A methionine lay near the middle of the binding site on this cytoplasmic protein from Salmonella, in a largely nonpolar helical surface bordered by charged side chains and a lysine-rich loop.

The target sequence was: MLTNVKEIKAIDFFTTGISMVNDKDTAVLISELMLRFGKEVDESVAVVQSRCDEDEFKVYREAVGFIMDEMLIKIMNPLYEKHPEIKPKGLK

The starting design, a 68-residue minibinder, was: DEASEWAREAYKAFLLFQIESLEEALEETTDPEKRAILERALERVEYQYYEFLEDDGDEEEEEEEEEE

Modelled complex:
Amino acid sequence: MLTNVKEIKAIDFFTTGISMVNDKDTAVLISELMLRFGKEVDESVAVVQSRCDEDEFKVYREAVGFIMDEMLIKIMNPLYEKHPEIKPKGLK
Amino acid sequence: DEASEWAREAYKAFLLFQIESLEEALEETTDPEKRAILERALERVEYQYYEFLEDDGDEEEEEEEEEE
Repeated sequence: MLTNVKEIKAIDFFTTGISMVNDKDTAVLISELMLRFGKEVDESVAVVQSRCDEDEFKVYREAVGFIMDEMLIKIMNPLYEKHPEIKPKGLK
Repeated sequence: DEASEWAREAYKAFLLFQIESLEEALEETTDPEKRAILERALERVEYQYYEFLEDDGDEEEEEEEEEE
């Protein structure tokens, strides 16, 4: 467990964000999870737009925008930098 | 492969949603410091979107250019 100084120093490693997920298969799962979250959250924005006041919709959409931006910057981009082959490509 | 196609569509939609959200926020934001932050974020996401579209470099892109 994290009960000695050496293991505590290993935890500092997470603050770099560059080596977040070394295992390729795990990186694929996390990438797909992030993409599913984005799709479902986007669908929830449409639900709010259709069922709630415009002011509520705008506040919700803005919150979603910030959340998805953080997912891209802090999780997805580091994953793709480490594992470029799993990054979705355009027509290819 | 359907999984790969799904991922491409989801990533594309993800980036487009971000671009739209940032553009909407810029239209409502007048604070210069907030605008600078939003513009930097928008530039980053737009670059990733164009990189996504151009990563193949295929004949289709060149064909459009050759029409000129």

All structures and binding effects described here came from prediction, and none was measured.

That methionine, target Met68, met Phe14, Phe17 and Gln18 of the binder's first helix, while the second helix reached target Ile73, Asn77 and the loop from Lys87 to Gly90. Each variant was made from and compared with the template, the best design up to that point.

The first variant, F17Y with Q48L, was a poorer predicted binder. In the template, Phe17 lay against target Asp42, Val45, Val64 and Met68, and binder Gln48 hydrogen-bonded to target Asn77. The variant could not be placed reliably, so a crowded hydroxyl or a lost hydrogen bond remained conjecture.

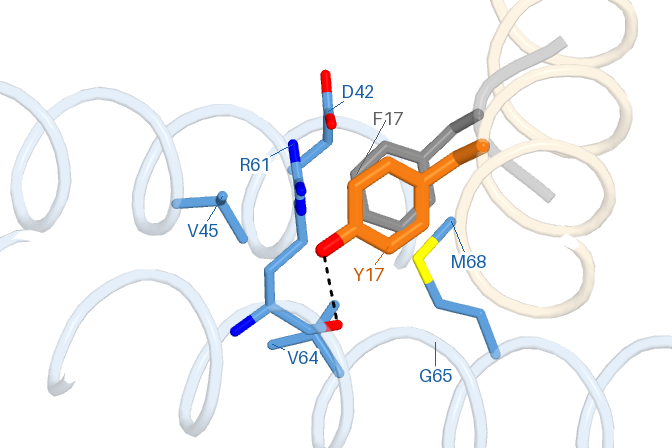
F17Y is shown with the old side chain gray, the new one orange and target residues blue, including Asp42, Val45, Val64 and Met68. Dashes in these pictures mark polar contacts in a single prediction; some don't hold up in repeat predictions, and the text doesn't count them.

E24F was computed to be favorable and became the template. Binder residue 24, on the first helix, exchanged a salt bridge to target Arg61 for packing against Phe57, Lys58 and Arg61. Lysine and arginine have hydrocarbon stems that can accommodate a ring. Binder Ser21 and Thr29 also gained hydrogen bonds to target Arg61 and Glu62, respectively.

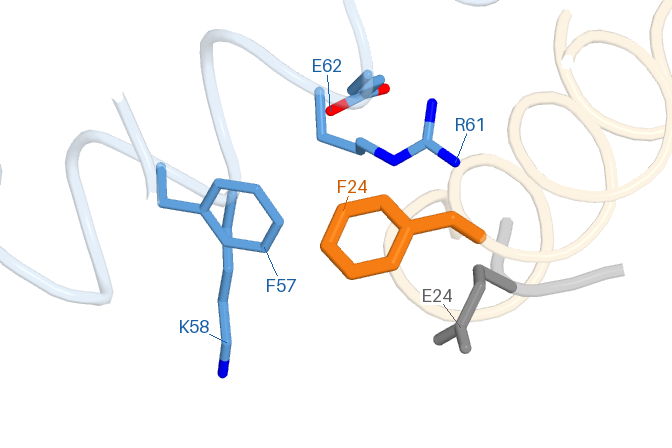
E24F is shown with target Phe57, Lys58, Arg61 and Glu62.

Together, R8Y, Q18I and D56N were predicted to stabilize the complex greatly, and all were carried forward. Binder residue 18 gave up a hydrogen bond to the backbone of target Gly65, but as isoleucine it reached Leu72 as well as Met68 and Asp69, plausibly a better match for this partly nonpolar patch. Binder Tyr8 and Asn56 both rested on target Lys89 and Gly90, with the asparagine hydrogen-bonding to the glycine's backbone. No single substitution could be credited.

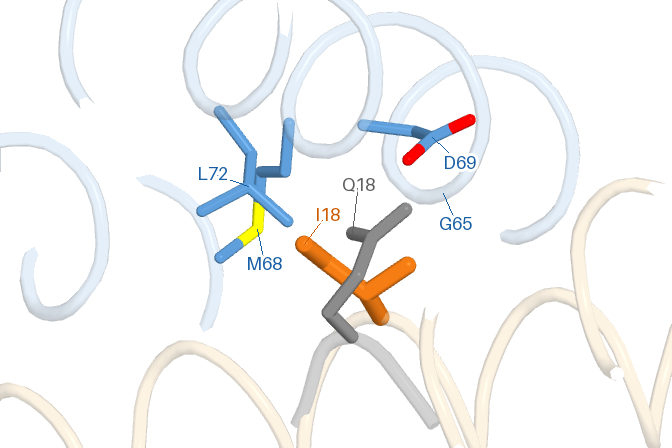
Q18I is shown with target Gly65, Met68, Asp69 and Leu72.

A41R, on the second helix, was computed to be neutral and was not retained. Where alanine had only grazed target Asp69, arginine formed salt bridges with Asp69 and Glu70 and leaned on Phe66. The cost of desolvating charges and ordering a long side chain may have offset these contacts.

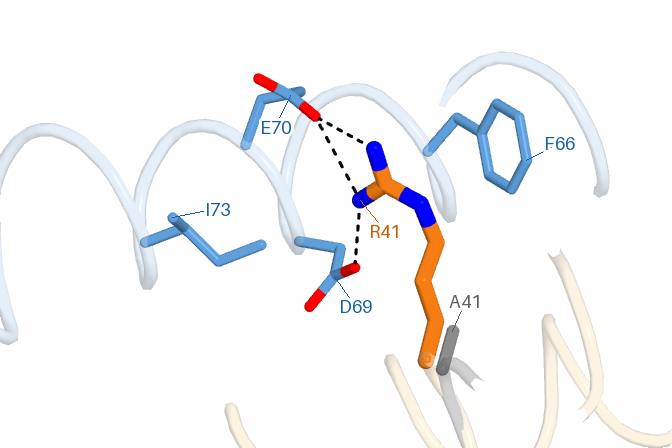
A41R is shown with target Phe66, Asp69, Glu70 and Ile73.

Pairing F14V with E20L gave a comparable predicted binder, and the template stood. The smaller binder Val14 kept target Met68 and Met76 but lost Leu35, Gly38 and Met71, while binder Leu20 found no lasting partner. Binder Phe17 gained target Val41, Val45 and Val64, perhaps compensating.

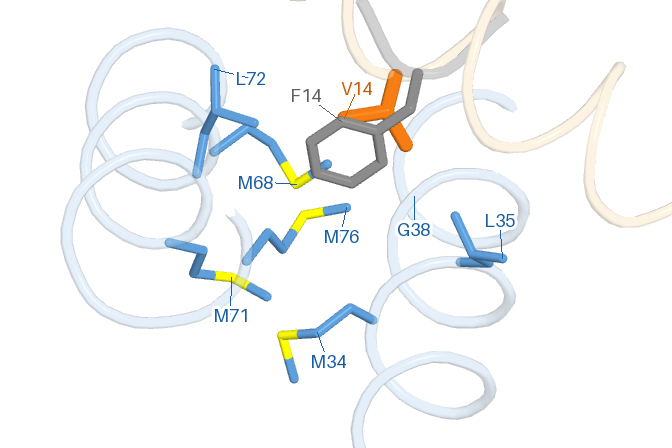
F14V is shown with target residues including Leu35, Gly38, Met68, Met71 and Met76.

A10I with I18F was computed to be strongly unfavorable. The template's Ala10 sat against target Leu35, and its Ile18 against target Met68, Asp69 and Leu72. Both substitutions added bulk where the chains already met, suggesting crowding, but no dependable pose emerged to show it.

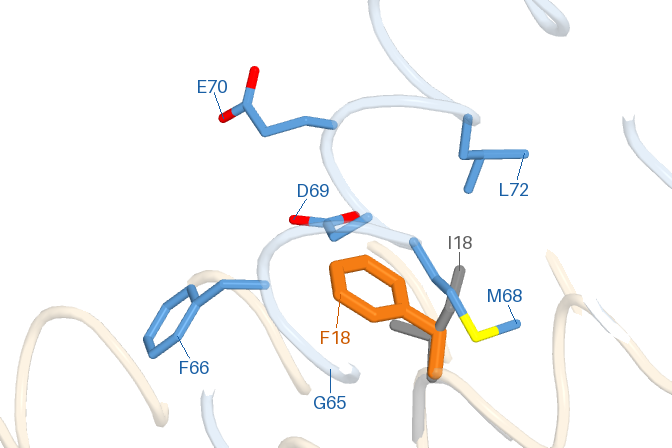
I18F is shown near target Met68, Asp69 and Leu72, with the variant laid onto the earlier design's pose.

With S21A and Q48D, predicted stability was about unchanged, and neither was kept. Binder residue 21 remained at the fringe of target Arg61 and Gly65. Binder Asp48 preserved the hydrogen bond to target Asn77 but left Leu72, which binder Val45 now touched. A shorter polar group apparently sufficed.

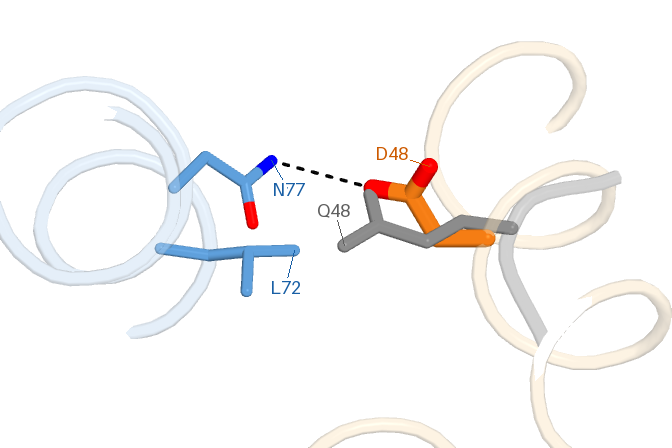
Q48D is shown with target Leu72 and Asn77.

The combination of F24E, R44Q and Q48N was predicted to destabilize the complex. Binder Glu24 regained its salt bridge to target Arg61 but lost Phe57 and Lys58. Binder Gln44 still touched target Ile73 but lacked arginine's salt bridge to Asp69, whereas binder Asn48 kept glutamine's contacts. Undoing the favorable E24F probably contributed, as the lost charge pair may have.

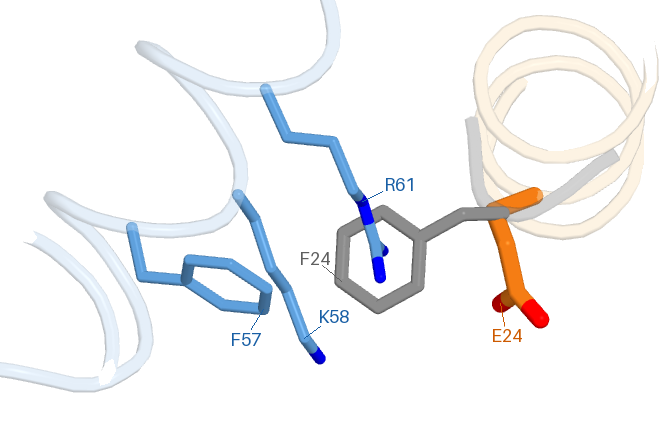
F24E is shown with target Phe57, Lys58 and Arg61.

D55E was computed to be neither favorable nor unfavorable, leaving the template in place. Binder Asp55, late in the second helix, had no persistent target contact, and the longer glutamate only brushed target Lys87.

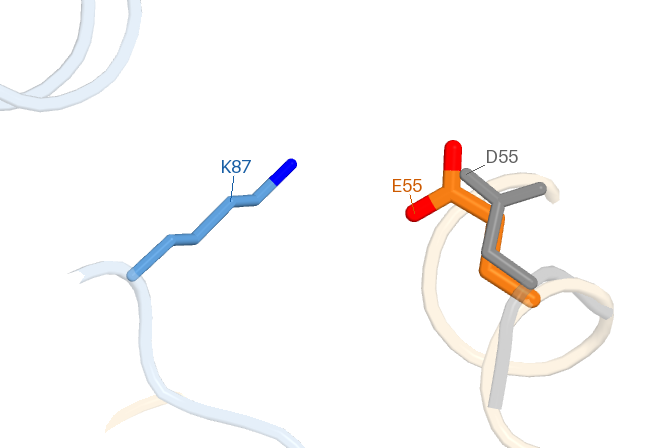
D55E is shown with target Lys87.

The variant carrying F24L and Q48G was a poorer predicted binder. Binder Leu24 touched target Arg61 but no longer Phe57 or Lys58, and binder Gly48 lost both target Leu72 and the hydrogen bond to Asn77. Either loss could have mattered, as could glycine's tendency to loosen a helix.

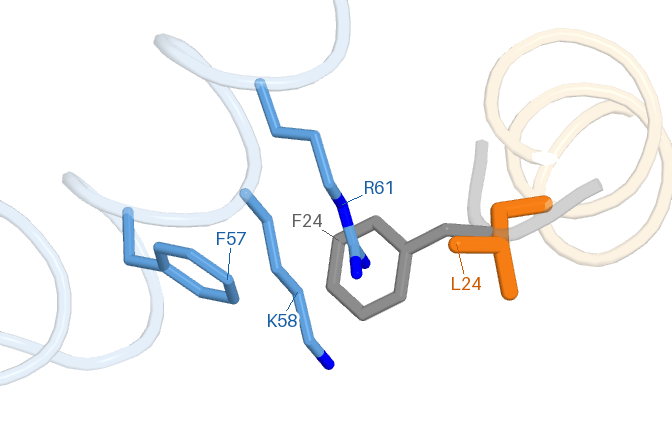
F24L is shown with target Phe57, Lys58 and Arg61.

L22F with A41R was predicted to stabilize the complex, and the pair entered the template. Binder Phe22 covered target Gly65 and Phe66, as leucine had, and extended to Asp69. Binder Arg41 again met target Phe66 and paired with Asp69 and Glu70. Because A41R alone had been neutral on the same template, the gain appeared to require Phe22, by itself or in concert with the arginine. A helical glycine leaves a shallow hollow that may suit a flat ring.

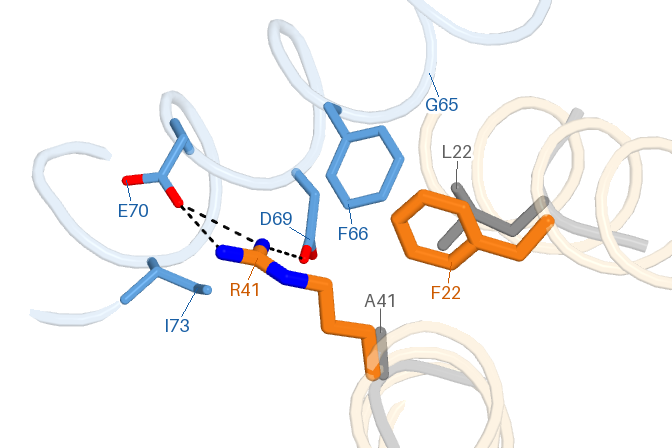
L22F and A41R are shown with target Gly65, Phe66, Asp69, Glu70 and Ile73.

D55E with E59P made no appreciable difference to predicted binding and was set aside. Binder residue 55 lost a glancing contact with target Lys92, and binder residue 59, in a loop, engaged the target neither before nor after.

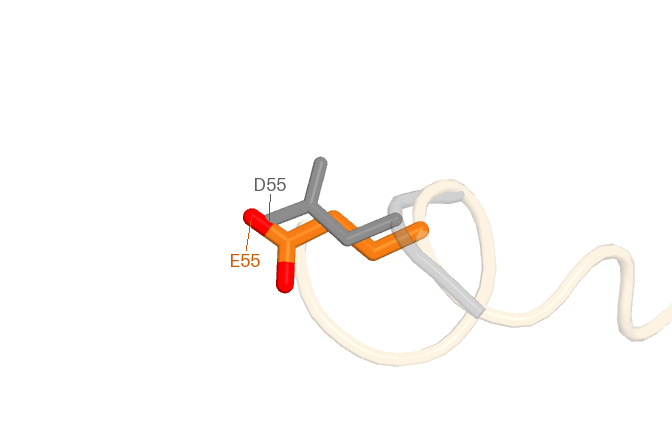
D55E is shown with no target residue close enough to draw.

I18Y, E28N and Q48Y produced a far poorer predicted binder. Binder Tyr18 gained a hydrogen bond to target Asp69 but left Met68. Binder Asn28 lost the salt bridge to target Lys58, and binder Tyr48 merely skimmed target Asn77. The salt bridge from binder Arg44 to target Asp69 also disappeared. As with I18F, a ring at position 18 accompanied a large setback, although neither variant isolated it.

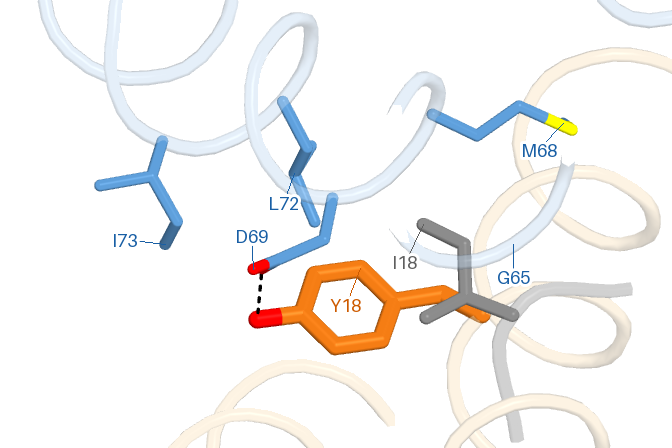
I18Y is shown with target Gly65, Met68, Asp69, Leu72 and Ile73.

E2T was computed to be neutral, so the template stayed. Near the binder's amino terminus, glutamate had no regular partner, and threonine scarcely reached target Glu85.

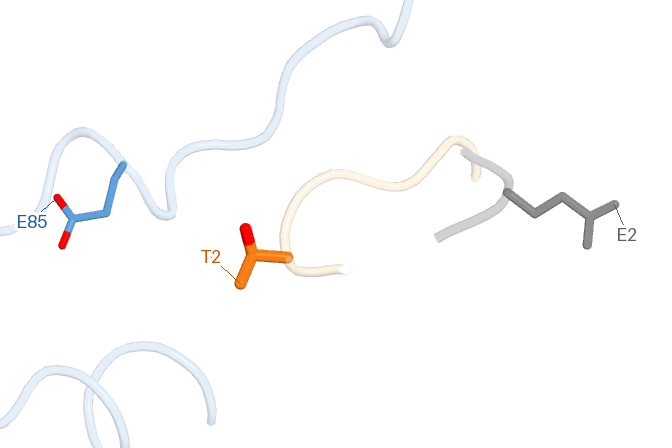
E2T is shown with target Glu85, with the old binder laid onto the new pose.

F14N, F22W and Q48M together left predicted stability much the same and were not adopted. Binder Asn14 retained only target Met68, and binder Trp22 covered the same residues as phenylalanine. Binder Met48 kept target Leu72 without the hydrogen bond to Asn77. The contacts did not explain why these losses cost so little.

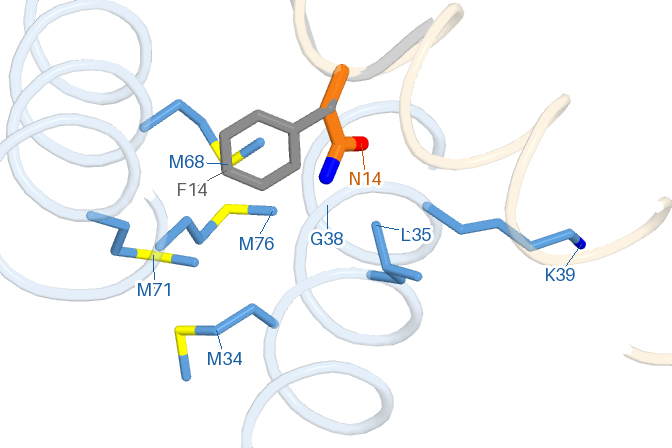
F14N is shown with target residues including Gly38, Met68, Met71 and Met76.

F24Q yielded a similar predicted binder and did not replace the template. Binder Gln24 lost target Lys58 but lay along Arg61 and hydrogen-bonded to it. The earlier benefit of E24F may therefore have owed something to removing glutamate's charge, since a ring seemed dispensable in this template.

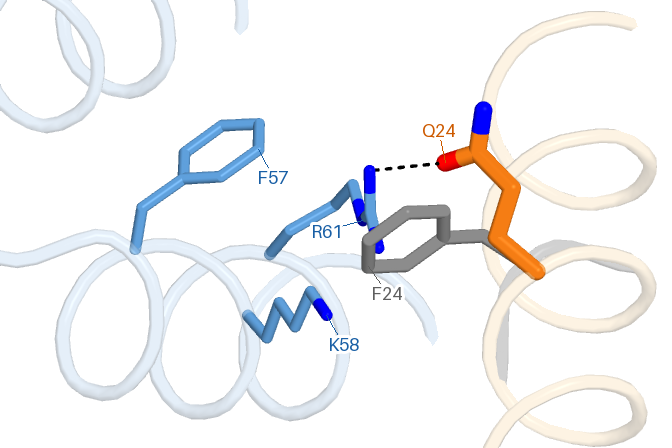
F24Q is shown with target Phe57, Lys58 and Arg61.

The best design overall carried R8Y, Q18I, L22F, E24F, A41R and D56N. It was a far better predicted binder than the start, with a confidently modelled interface.

Its sequence was: DEASEWAYEAYKAFLLFIIESFEFALEETTDPEKRAILERRLERVEYQYYEFLEDNGDEEEEEEEEEE

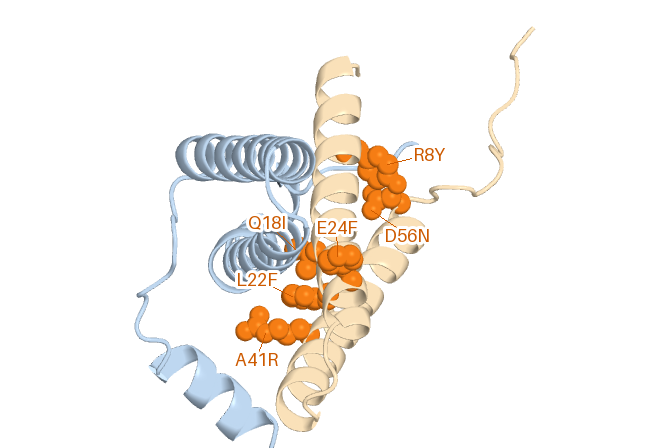
The final complex is shown with the target pale blue, the binder pale orange and the side chains that differ from the start as orange spheres.

The predictions favored a binder with a largely nonpolar face on its first helix: Phe17 against the target's valines and Met68, Ile18 against target Met68 and Leu72, and an aromatic residue 22 over target Gly65 and Phe66. Binder Trp6, Tyr11 and Leu15 extended this face but were never varied, and Phe14 appeared replaceable. At binder position 24, an uncharged phenylalanine or glutamine suited target Arg61.

Around that face, the favored design matched the target's charges, with binder Glu28 opposite target Lys58, binder Lys34 opposite target Glu62, and binder Arg41 and Arg44 at the acidic patch around target Asp69, although added salt bridges alone brought no predicted gain. Binder Tyr8 and Asn56 covered the target loop, and binder position 48 accepted glutamine, aspartate or methionine. Judging from combined substitutions, the predictions argued against rings at binder position 18, added bulk at 10, tyrosine at 17, loss of charge at 44, and glycine or tyrosine at 48. Substitutions at the binder's peripheral positions 2, 55 and 59 offered no computed benefit.